Substitutions in a nanobody designed against a YukD family protein

The target is a type VII secretion protein of the YukD family from Faecalibacterium sp. An77, or possibly one domain of it.

Target sequence: MDKILVTFEVPSLALRFDAWVPGFMTPEQLRPLLFSLLKGLTNDAYAPSGEEVFCRKDDSRLLPLTVSLRDMQVENGDHLLMF

Starting nanobody, numbered sequentially rather than by an antibody scheme: QVQLVESGGGLVQAGGSLRLSCAASGNISKLRLYGWYRQTPGSQRELVATINLNSGSSAGNTNYVDSVKGRFTISGDNAKNTVYLQMSSLKPEDTAVYYCNLVILRAVGLTIDDYWGQGTQVTVSS

Predicted complex (target, then binder):
Amino acid sequence: MDKILVTFEVPSLALRFDAWVPGFMTPEQLRPLLFSLLKGLTNDAYAPSGEEVFCRKDDSRLLPLTVSLRDMQVENGDHLLMF
Amino acid sequence: QVQLVESGGGLVQAGGSLRLSCAASGNISKLRLYGWYRQTPGSQRELVATINLNSGSSAGNTNYVDSVKGRFTISGDNAKNTVYLQMSSLKPEDTAVYYCNLVILRAVGLTIDDYWGQGTQVTVSS
């Protein structure tokens, strides 16, 4: 499986990090992993709403929750904002 | 490192039930998501269900594709590193090879690794 190098940005926490993500994964699948990561990074201060969405930074387009990153044509070096 | 072994597939009549199991072994961290996918010849693998065991509770941590909602239930046993798919009210269109999937977010290097079982055939006869 090919992985995509994605920069995730969480503006509400002023956090940014890179991760290698399998292209078959959808935003709906990514959210629980990222929630757990962010809780760890913030000593459980992060409180997700459960309705977070992702936006591609370059064109401000929202990513459908059930469409894979590969099918959305996310490429290495792309930035995804989560809010 | 990580191996997934599915079991529980087989031939069943429409309206019947099957329970699939997937046992995971190896270097498994708490930042993980289990899932079941299925595939018919000539098609891409389709996500069926996912379960997030990171919260210590299976309730509210599951997702299903619309076509199986109300008929399939994904569950897990953390002590055994095992997940299950209880399939009820089976239809011929559920016929497929079912694959167990595990994705693990590795904190060192921030890489999501994906692991797959070899698959188990489910055949639903009319």
């Amino acid at each position: 499986m090919d992985k995509i190098l994605v920069t995730f940005e969480v503006p509400s926490l002023a956090l940014r990090f890179d991760a290698w993500v399998p292209g078959f994964m959808t935003p709906e699948q990514l959210r629980p992993l990222l929630f757990s990561l962010l809780k760890g990074l913030t000593n459980d201060a992060y409180a997700p709403s459960g309705e977070e969405v992702f936006c591609r930074k370059d064109d401000s387009r929202l990513l459908p929750l059930t469409v894979s990153l590969r099918d959305m044509q996310v490429e290495n070096g792309d930035h995804l904002l989560m809010f | 490192q990580v191996q997934l072994v599915e079991s529980g597939g087989g031939l069943v009549q429409a309206g019947g039930s099957l329970r699939l199991s997937c046992a995971a072994s190896g270097n498994i961290s708490k930042l993980r998501l289990y899932g079941w996918y299925r595939q018919t010849p000539g098609s891409q693998r389709e996500l069926v269900a996912t379960i997030n065991l990171n919260s210590g509770s299976s309730a509210g941590n599951t997702n299903y594709v619309d076509s199986v909602k109300g008929r399939f239930t994904i569950s897990g046993d953390n002590a055994k590193n095992t997940v299950y798919l209880q399939m009820s009210s089976l239809k011929p269109e559920d016929t497929a090879v079912y694959y167990c999937n595990l994705v693990i977010l590795r904190a060192v290097g921030l890489t999501i690794d994906d692991y797959w079982g070899q698959g188990t055939q489910v055949t639903v006869s009319s």

Every structure and binding outcome described here is a computational prediction, not a measurement.

1. Judged against the starting design, the N52D+V103L+T111E mutant's predicted hold on the target is firmer. In CDR3, the longer Leu103 keeps valine's contacts with target Phe24 and Met25 and also reaches Gln29. Glu111 lies against target Lys3 and Trp20, as threonine does, and adds a salt bridge to the lysine. Asp52 in CDR2 retains the contact with target Pro32, which binder Leu33 now meets too. The credit cannot be divided, and all three substitutions carry forward as the running best.

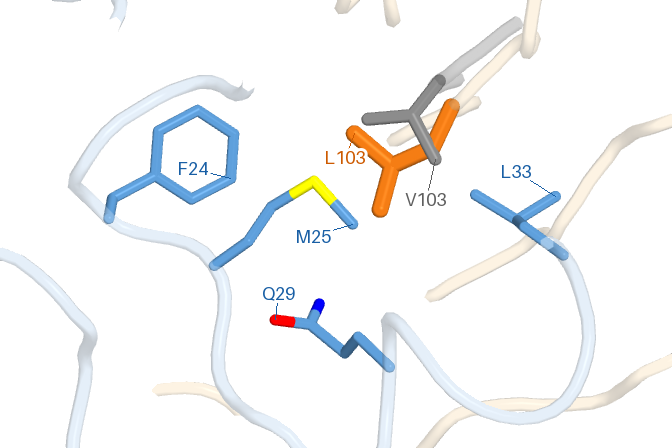
V103L beside target Phe24, Met25, Gln29 and Leu33, with the old side chain gray, the new one orange and target residues blue. Each close-up shows one of several predicted models, with close polar atoms joined by dashes; only those that persist from model to model count as bonds in the text.

2. The L31I+A107V mutant is predicted to be a better binder than the running best. Ile31 in CDR1 keeps leucine's contact with target Ser36 and adds target Leu33. Val107 in CDR3 reaches target Leu37, whereas alanine has no lasting partner. Both plausibly cover more of the greasy face of the target's helix. This mutant becomes the running best.

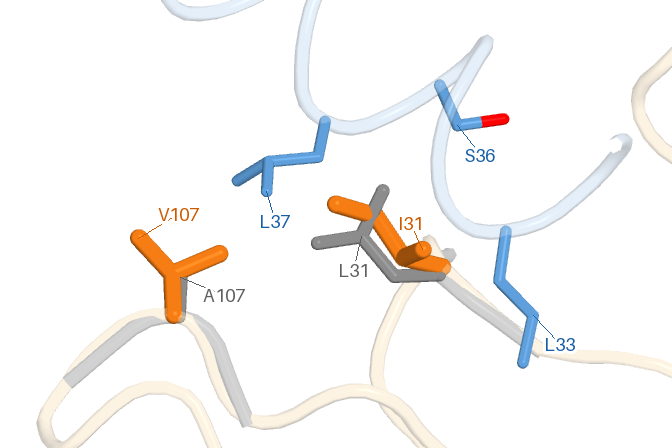
L31I and A107V with target Leu33, Ser36 and Leu37.

3. The binder with L103H+I112V is a much weaker predicted hit than the running best, which stands. His103 still meets target Phe24 and Met25 but loses Gln29, and binder Val107 leaves target Leu37. In CDR3, Val112 keeps isoleucine's backbone hydrogen bonds to target Lys3 and Trp20 and its contacts with Val21, Pro22, Met25 and Leu33. A polar ring at 103 or a smaller side chain at 112 could each fit this nonpolar surface less well.

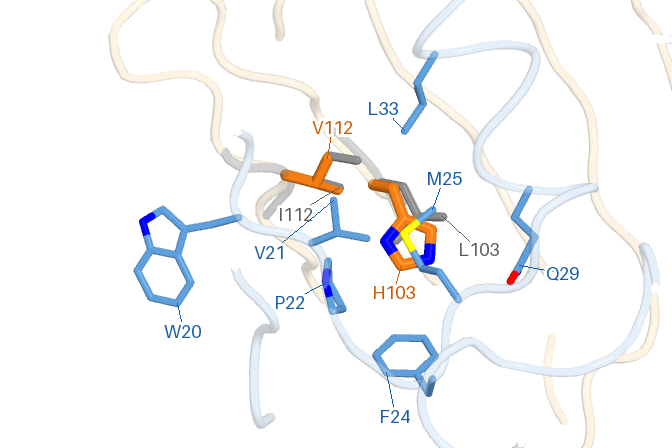
I112V and L103H with target Trp20, Val21, Pro22, Phe24, Met25, Gln29 and Leu33.

4. I31T+L110H yields a binder expected to grip the target less firmly than the running best, and is dropped. Thr31 keeps the same partners, though it is more polar. In CDR3, His110 retains the backbone pairing with target Trp20 and the Ala19 contact, but exchanges leucine's contacts with target Phe17 and Leu37 for a hydrogen bond to the Asp18 backbone. That exchange may be a poor one.

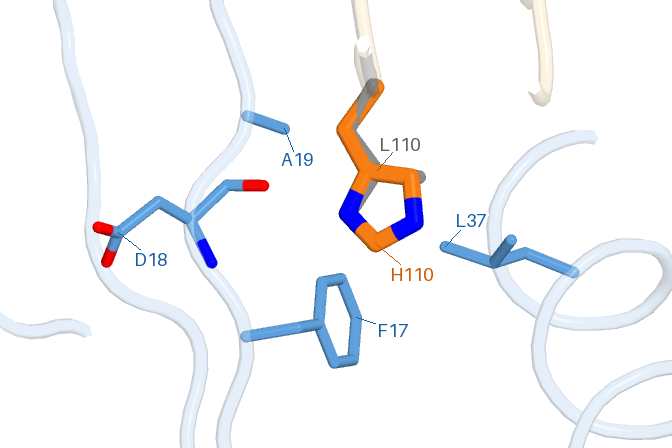
L110H with target Phe17, Asp18, Ala19 and Leu37.

5. Against the target, the L33M+T50L+I112D form performs far worse in prediction than the running best, and is discarded. The nanobody docks differently, and Asp112 has none of isoleucine's contacts. Met33 keeps target Leu33 but loses Gln29 and Pro32, while Leu50 meets target Phe24 instead of grazing Gln29. The likeliest cause is the charge at 112, which would be costly to bury among nonpolar residues.

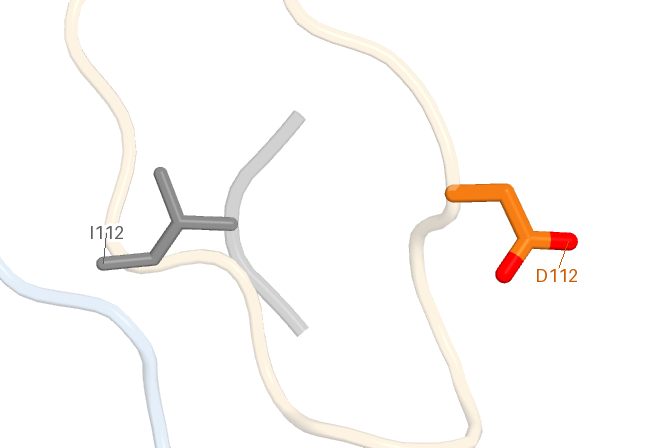
I112D, with the old binder laid onto the new pose and no target residue near enough to draw.

6. Judged against the running best, the S57N+G109S mutant's modelled hold is neither firmer nor looser. Neither position 57 in CDR2 nor 109 in CDR3 engages the target consistently, before or after, which probably explains the tolerance. The running best is unchanged.

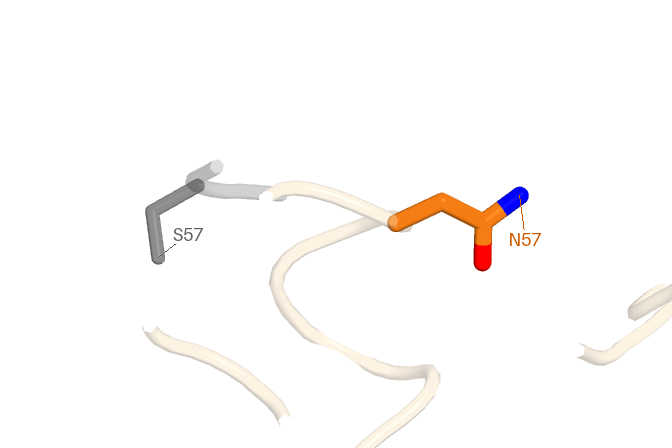
S57N, with the old binder laid onto the new pose and no target residue within drawing range.

7. The L105I+I112L mutant is predicted to be a far worse binder than the running best, and is not kept. In the running best, CDR3 Leu105 rests against target Leu33 and Leu37, while Ile112 sits between the target's strand and helix. The mutant cannot be placed reliably, so its contacts are unknown. Both substitutions only move a branch point, suggesting that shape matters at one or both sites.

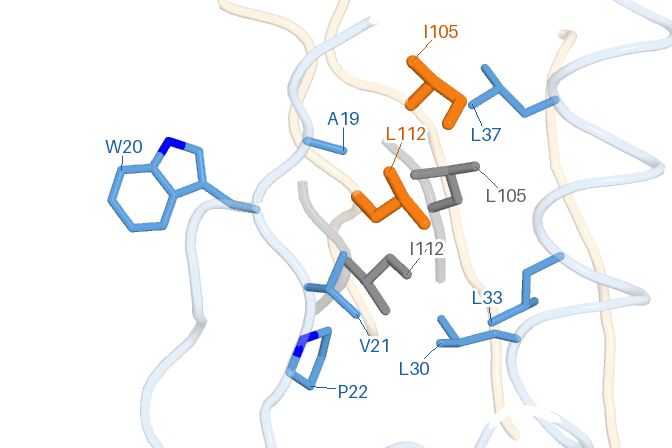
I112L and L105I with target Ala19, Trp20, Val21, Pro22, Leu30, Leu33 and Leu37.

8. The binder with L105Q+L110I is a far weaker computed hit than the running best, which remains. Both new residues keep their predecessors' partners, but binder Leu103 loses target Gln29 and binder Val107 loses target Leu37. Glutamine's polar amide beside the target's leucines, or isoleucine's different branching, may unsettle the loop.

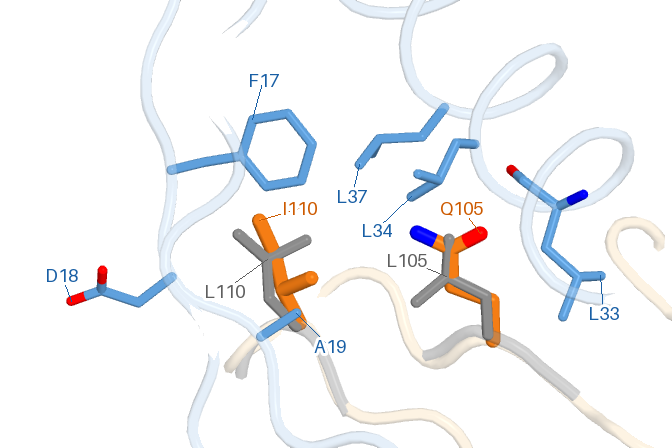
L110I and L105Q with target Phe17, Asp18, Ala19, Leu33, Leu34 and Leu37.

9. R32K+E111T yields a binder predicted to grip about as firmly as the running best, which is retained. Lys32 in CDR1 only brushes target Leu33, like arginine. Thr111 gives up the salt bridge but still lies against target Lys3 and Trp20. The bridge therefore seems to contribute little, and may not account for the gain in mutant 1.

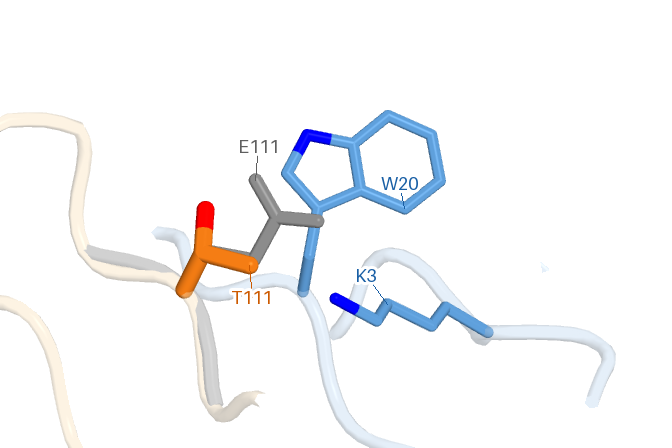
E111T with target Lys3 and Trp20.

10. The E111R+I112Y+D114G form is modelled as performing far worse than the running best, and is set aside. The nanobody takes another pose, with Tyr112 against target Cys55, Ser60, Leu81 and Phe83, and Arg111 also at Ser60. The backbone pairing with target Trp20 is gone, and Gly114 lacks aspartate's contacts with target Pro22 and Phe24. Tyrosine's hydroxyl may suit the original nonpolar site poorly, but no substitution is isolated.

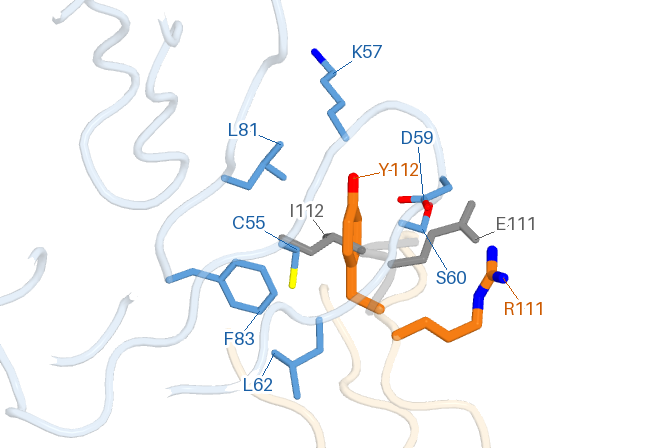
I112Y and E111R with target Cys55, Ser60, Leu81 and Phe83, the old binder laid onto the new pose.

11. Judged against the running best, the L33E+T50V+N101Q mutant's predicted hold is much looser, and it goes no further. Glu33 keeps target Pro32 but loses Gln29 and Leu33. Val50 drops threonine's faint contact with target Gln29, and Gln101, like asparagine, only skims target Phe24 and Gln29. In the framework, Tyr37 loses target Phe24 and Leu47 loses Gln29. Binder Asn54 gains target Ser36, and binder Asn63 trades packing against target Glu28 for a hydrogen bond. Placing a charge against the helix at 33 is a plausible cause of the decline.

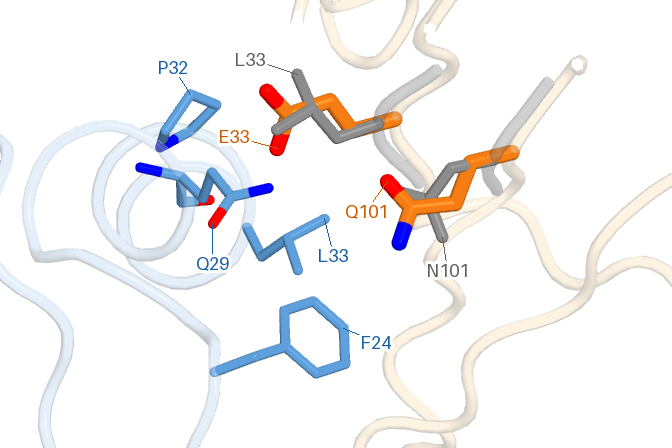
L33E and N101Q with target Phe24, Gln29, Pro32 and Leu33.

12. The I104A+E111R mutant is predicted to be about as good a binder as the running best, and does not replace it. Position 104 makes no persistent contact in either form. Arg111 still lies against target Lys3 and Trp20, now with like charges close together, and binder Ile112 loses its backbone hydrogen bond to Lys3. As in mutant 9, the charge at 111 appears to matter little.

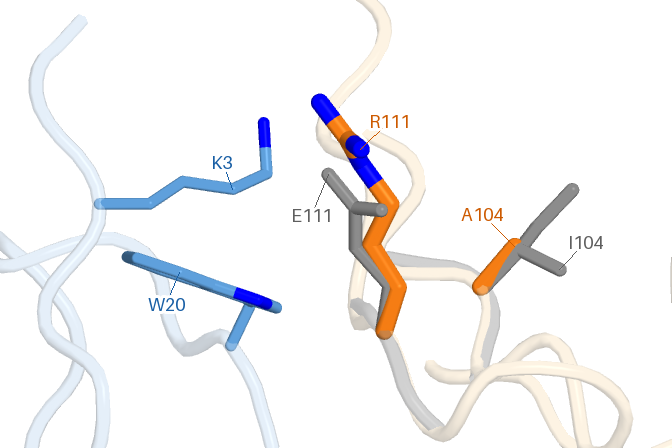
E111R and I104A with target Lys3 and Trp20.

13. The binder with I112P+D113N is a much weaker predicted hit than the running best, which stays. No dependable pose emerges. Proline lacks the backbone NH used in strand pairing, so it probably disrupts the bonding of position 112 to target Trp20. Asparagine also removes the charge behind Asp113's salt bridge to target Lys3.

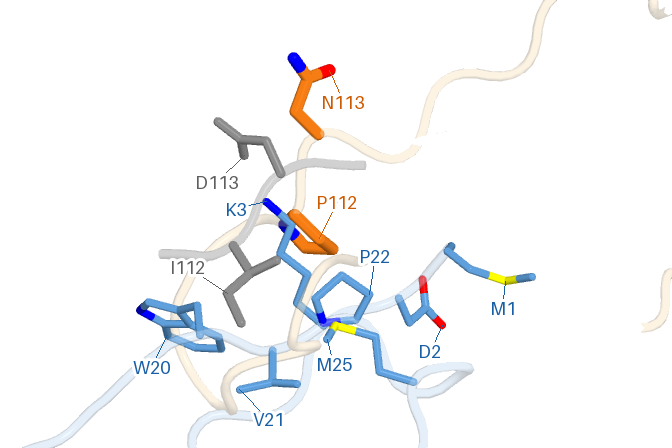
I112P and D113N with target Met1, Lys3, Trp20, Val21, Pro22 and Met25, the mutant laid onto the earlier design's pose.

14. L33V+L105Y yields a binder expected to grip far less firmly than the running best, and is abandoned. Val33 loses target Gln29. Tyr105 keeps target Leu33 and Leu37, adds Ala19 and hydrogen-bonds to the Asp18 backbone. Binder residues 47, 50 and 52 gain contacts along the helix, but Ile31 loses target Leu33, and framework Tyr37 loses both target Phe24 and its hydrogen bond to Gln29. The bulkier ring or the shorter valine may reseat the nanobody unfavorably.

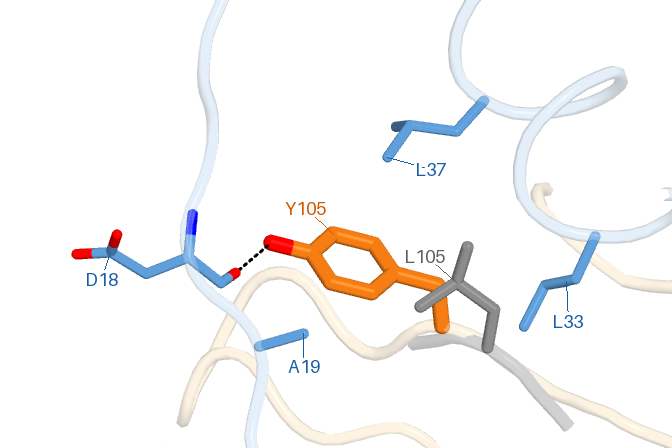
L105Y with target Asp18, Ala19, Leu33 and Leu37.

15. The L110R+I112F form is predicted to perform on a par with the running best, which is kept. Arg110 exchanges leucine's nonpolar contacts for a salt bridge and a backbone hydrogen bond with target Asp18. Phe112 loses target Pro22, keeps Val21, Met25 and Leu33, and reaches Phe8, Ala19 and Leu30. Both still pair with the backbone of target Trp20. These gains may offset the losses, which include binder Tyr37 leaving target Phe24 and binder Leu105 leaving target Leu33.

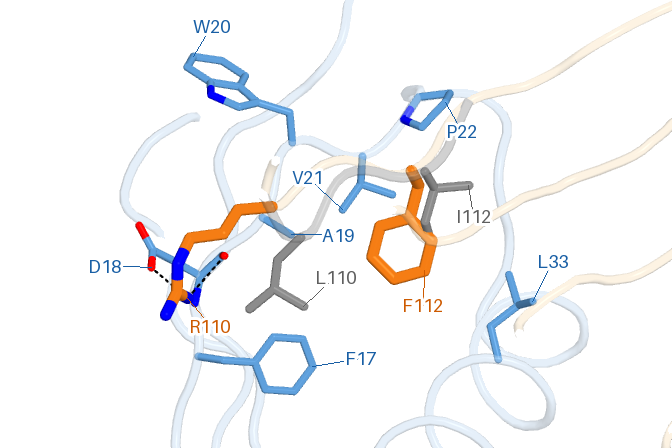
I112F and L110R with target Phe17, Asp18, Ala19, Trp20, Val21, Pro22 and Leu33.

16. Judged against the running best, the L105D+D113E mutant's computed hold is far looser, and it is not adopted. Asp105 loses target Leu33 and only grazes Leu37, while Glu113 no longer forms a salt bridge with target Lys3. Binder Leu103, Val107 and Leu110 lose target Gln29, Leu37 and Phe17, respectively. A carboxylate facing the target's leucines probably loosens the whole loop, though the lost bridge may contribute.

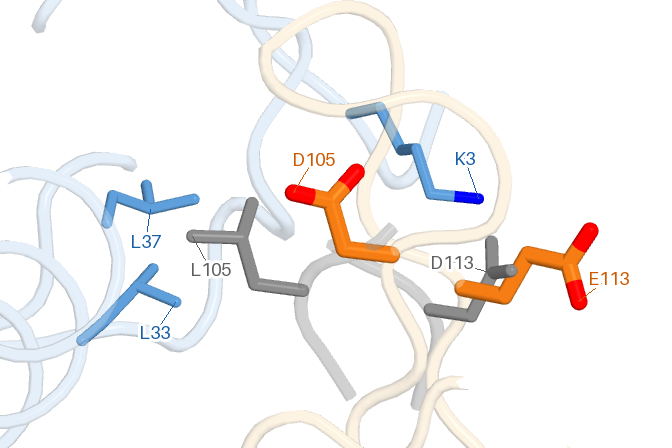
L105D and D113E with target Lys3, Leu33 and Leu37.

17. The L105I+V107T mutant is predicted to be a worse binder than the running best, which stands. Ile105 keeps target Leu37 but loses Leu33, and the more polar Thr107 scarcely reaches Leu37. Thinner coverage of the helix is the likely cost. The decline is smaller than in mutant 7, which shares L105I, hinting that I112L does harm there.

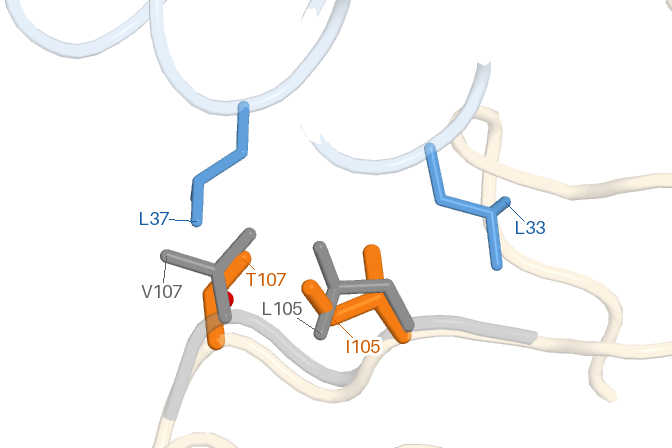
L105I and V107T with target Leu33 and Leu37.

18. The binder with V107W+I112W+D114Y is a far weaker modelled hit than the running best, and is left behind. The pose shifts. Trp107 meets target Leu41 instead of Leu37, and Tyr114 adds target Lys3 to Pro22 and Phe24. Trp112 keeps its backbone bonds and target Leu33, but loses Val21, Pro22 and Met25. Binder Leu103 gains target Leu33, yet Ile31 leaves the helix and binder Leu33 loses target Gln29. Together, the large rings seem too bulky for the original fit.

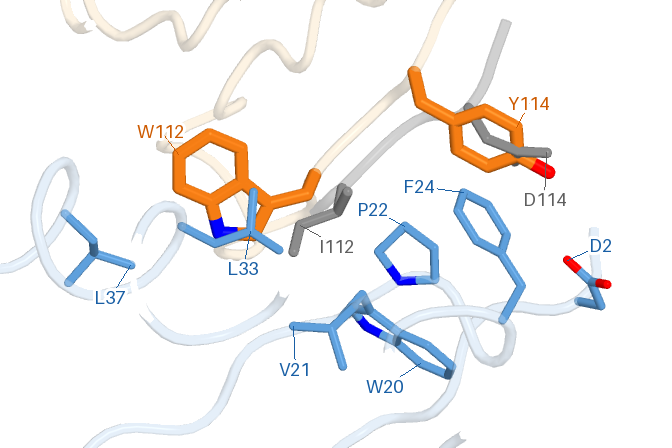
I112W and D114Y with target Trp20, Val21, Pro22, Phe24, Leu33 and Leu37.

19. T50V+D52Y yields a binder predicted to grip less firmly than the running best, and is not carried forward. Val50 brushes target Gln29 as threonine does, and Tyr52 keeps target Pro32 while adding a hydrogen bond to Ser36. The contacts do not explain the decline.

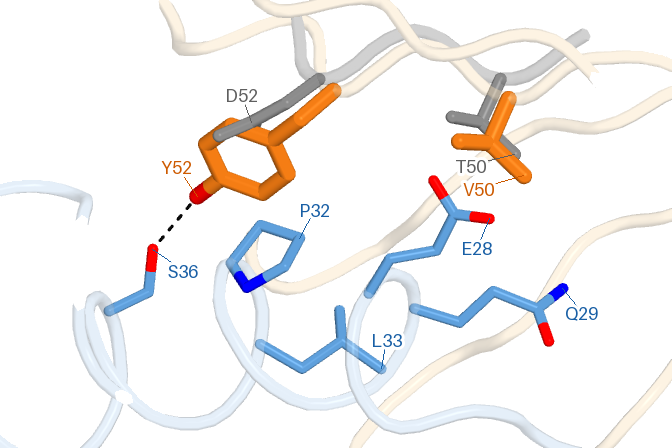
D52Y and T50V with target Glu28, Gln29, Pro32, Leu33 and Ser36.

The best design overall is mutant 2, which carries L31I+N52D+V103L+A107V+T111E. It has a confidently modelled interface and is predicted to bind far better than the starting nanobody.

Final sequence: QVQLVESGGGLVQAGGSLRLSCAASGNISKIRLYGWYRQTPGSQRELVATIDLNSGSSAGNTNYVDSVKGRFTISGDNAKNTVYLQMSSLKPEDTAVYYCNLLILRVVGLEIDDYWGQGTQVTVSS

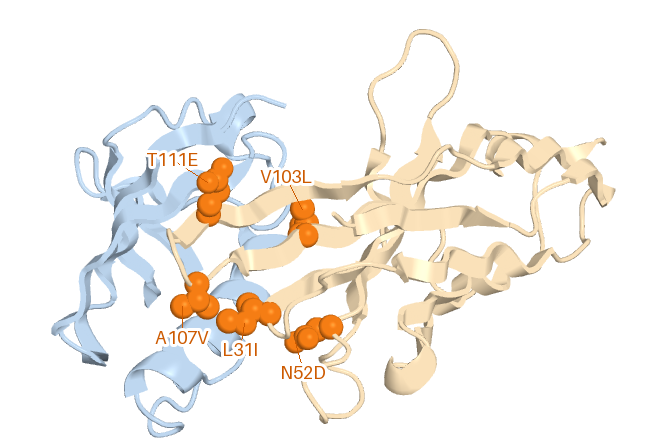
The final complex, with the target pale blue, the binder pale orange and side chains that differ from the start as orange spheres.

The predictions favor a CDR3 that pairs, through the backbone of residues 110 and 112, with target Trp20 while covering the nonpolar surface between the target's strand and helix. Position 112 suits isoleucine, set against target Val21, Pro22, Met25 and Leu33. Phenylalanine is the only alternative seen without a predicted loss, and only alongside Arg110. Otherwise, leucine is favored at 110, facing target Phe17, Ala19 and Leu37.

Aliphatic side chains are favored around that core: binder Leu103 at target Phe24, Met25 and Gln29, binder Leu105 and Val107 at the helix's leucines, and binder Ile31 and Leu33 along the same helix. The best model also retains framework Tyr37 and Trp116 against target Phe24, Asp114 at target Pro22 and Phe24, and Asp113's salt bridge to target Lys3. Binder positions 32, 57, 104, 109 and 111 appear tolerant of the changes tried.

The predictions argue against acidic residues at binder positions 33, 105 and 112, polar ones at 103 and 105, proline in the paired strand, and several large aromatics at once. A new hydrogen bond does not by itself signal a better design. Because every mutant combines substitutions, these preferences for single positions remain inferences.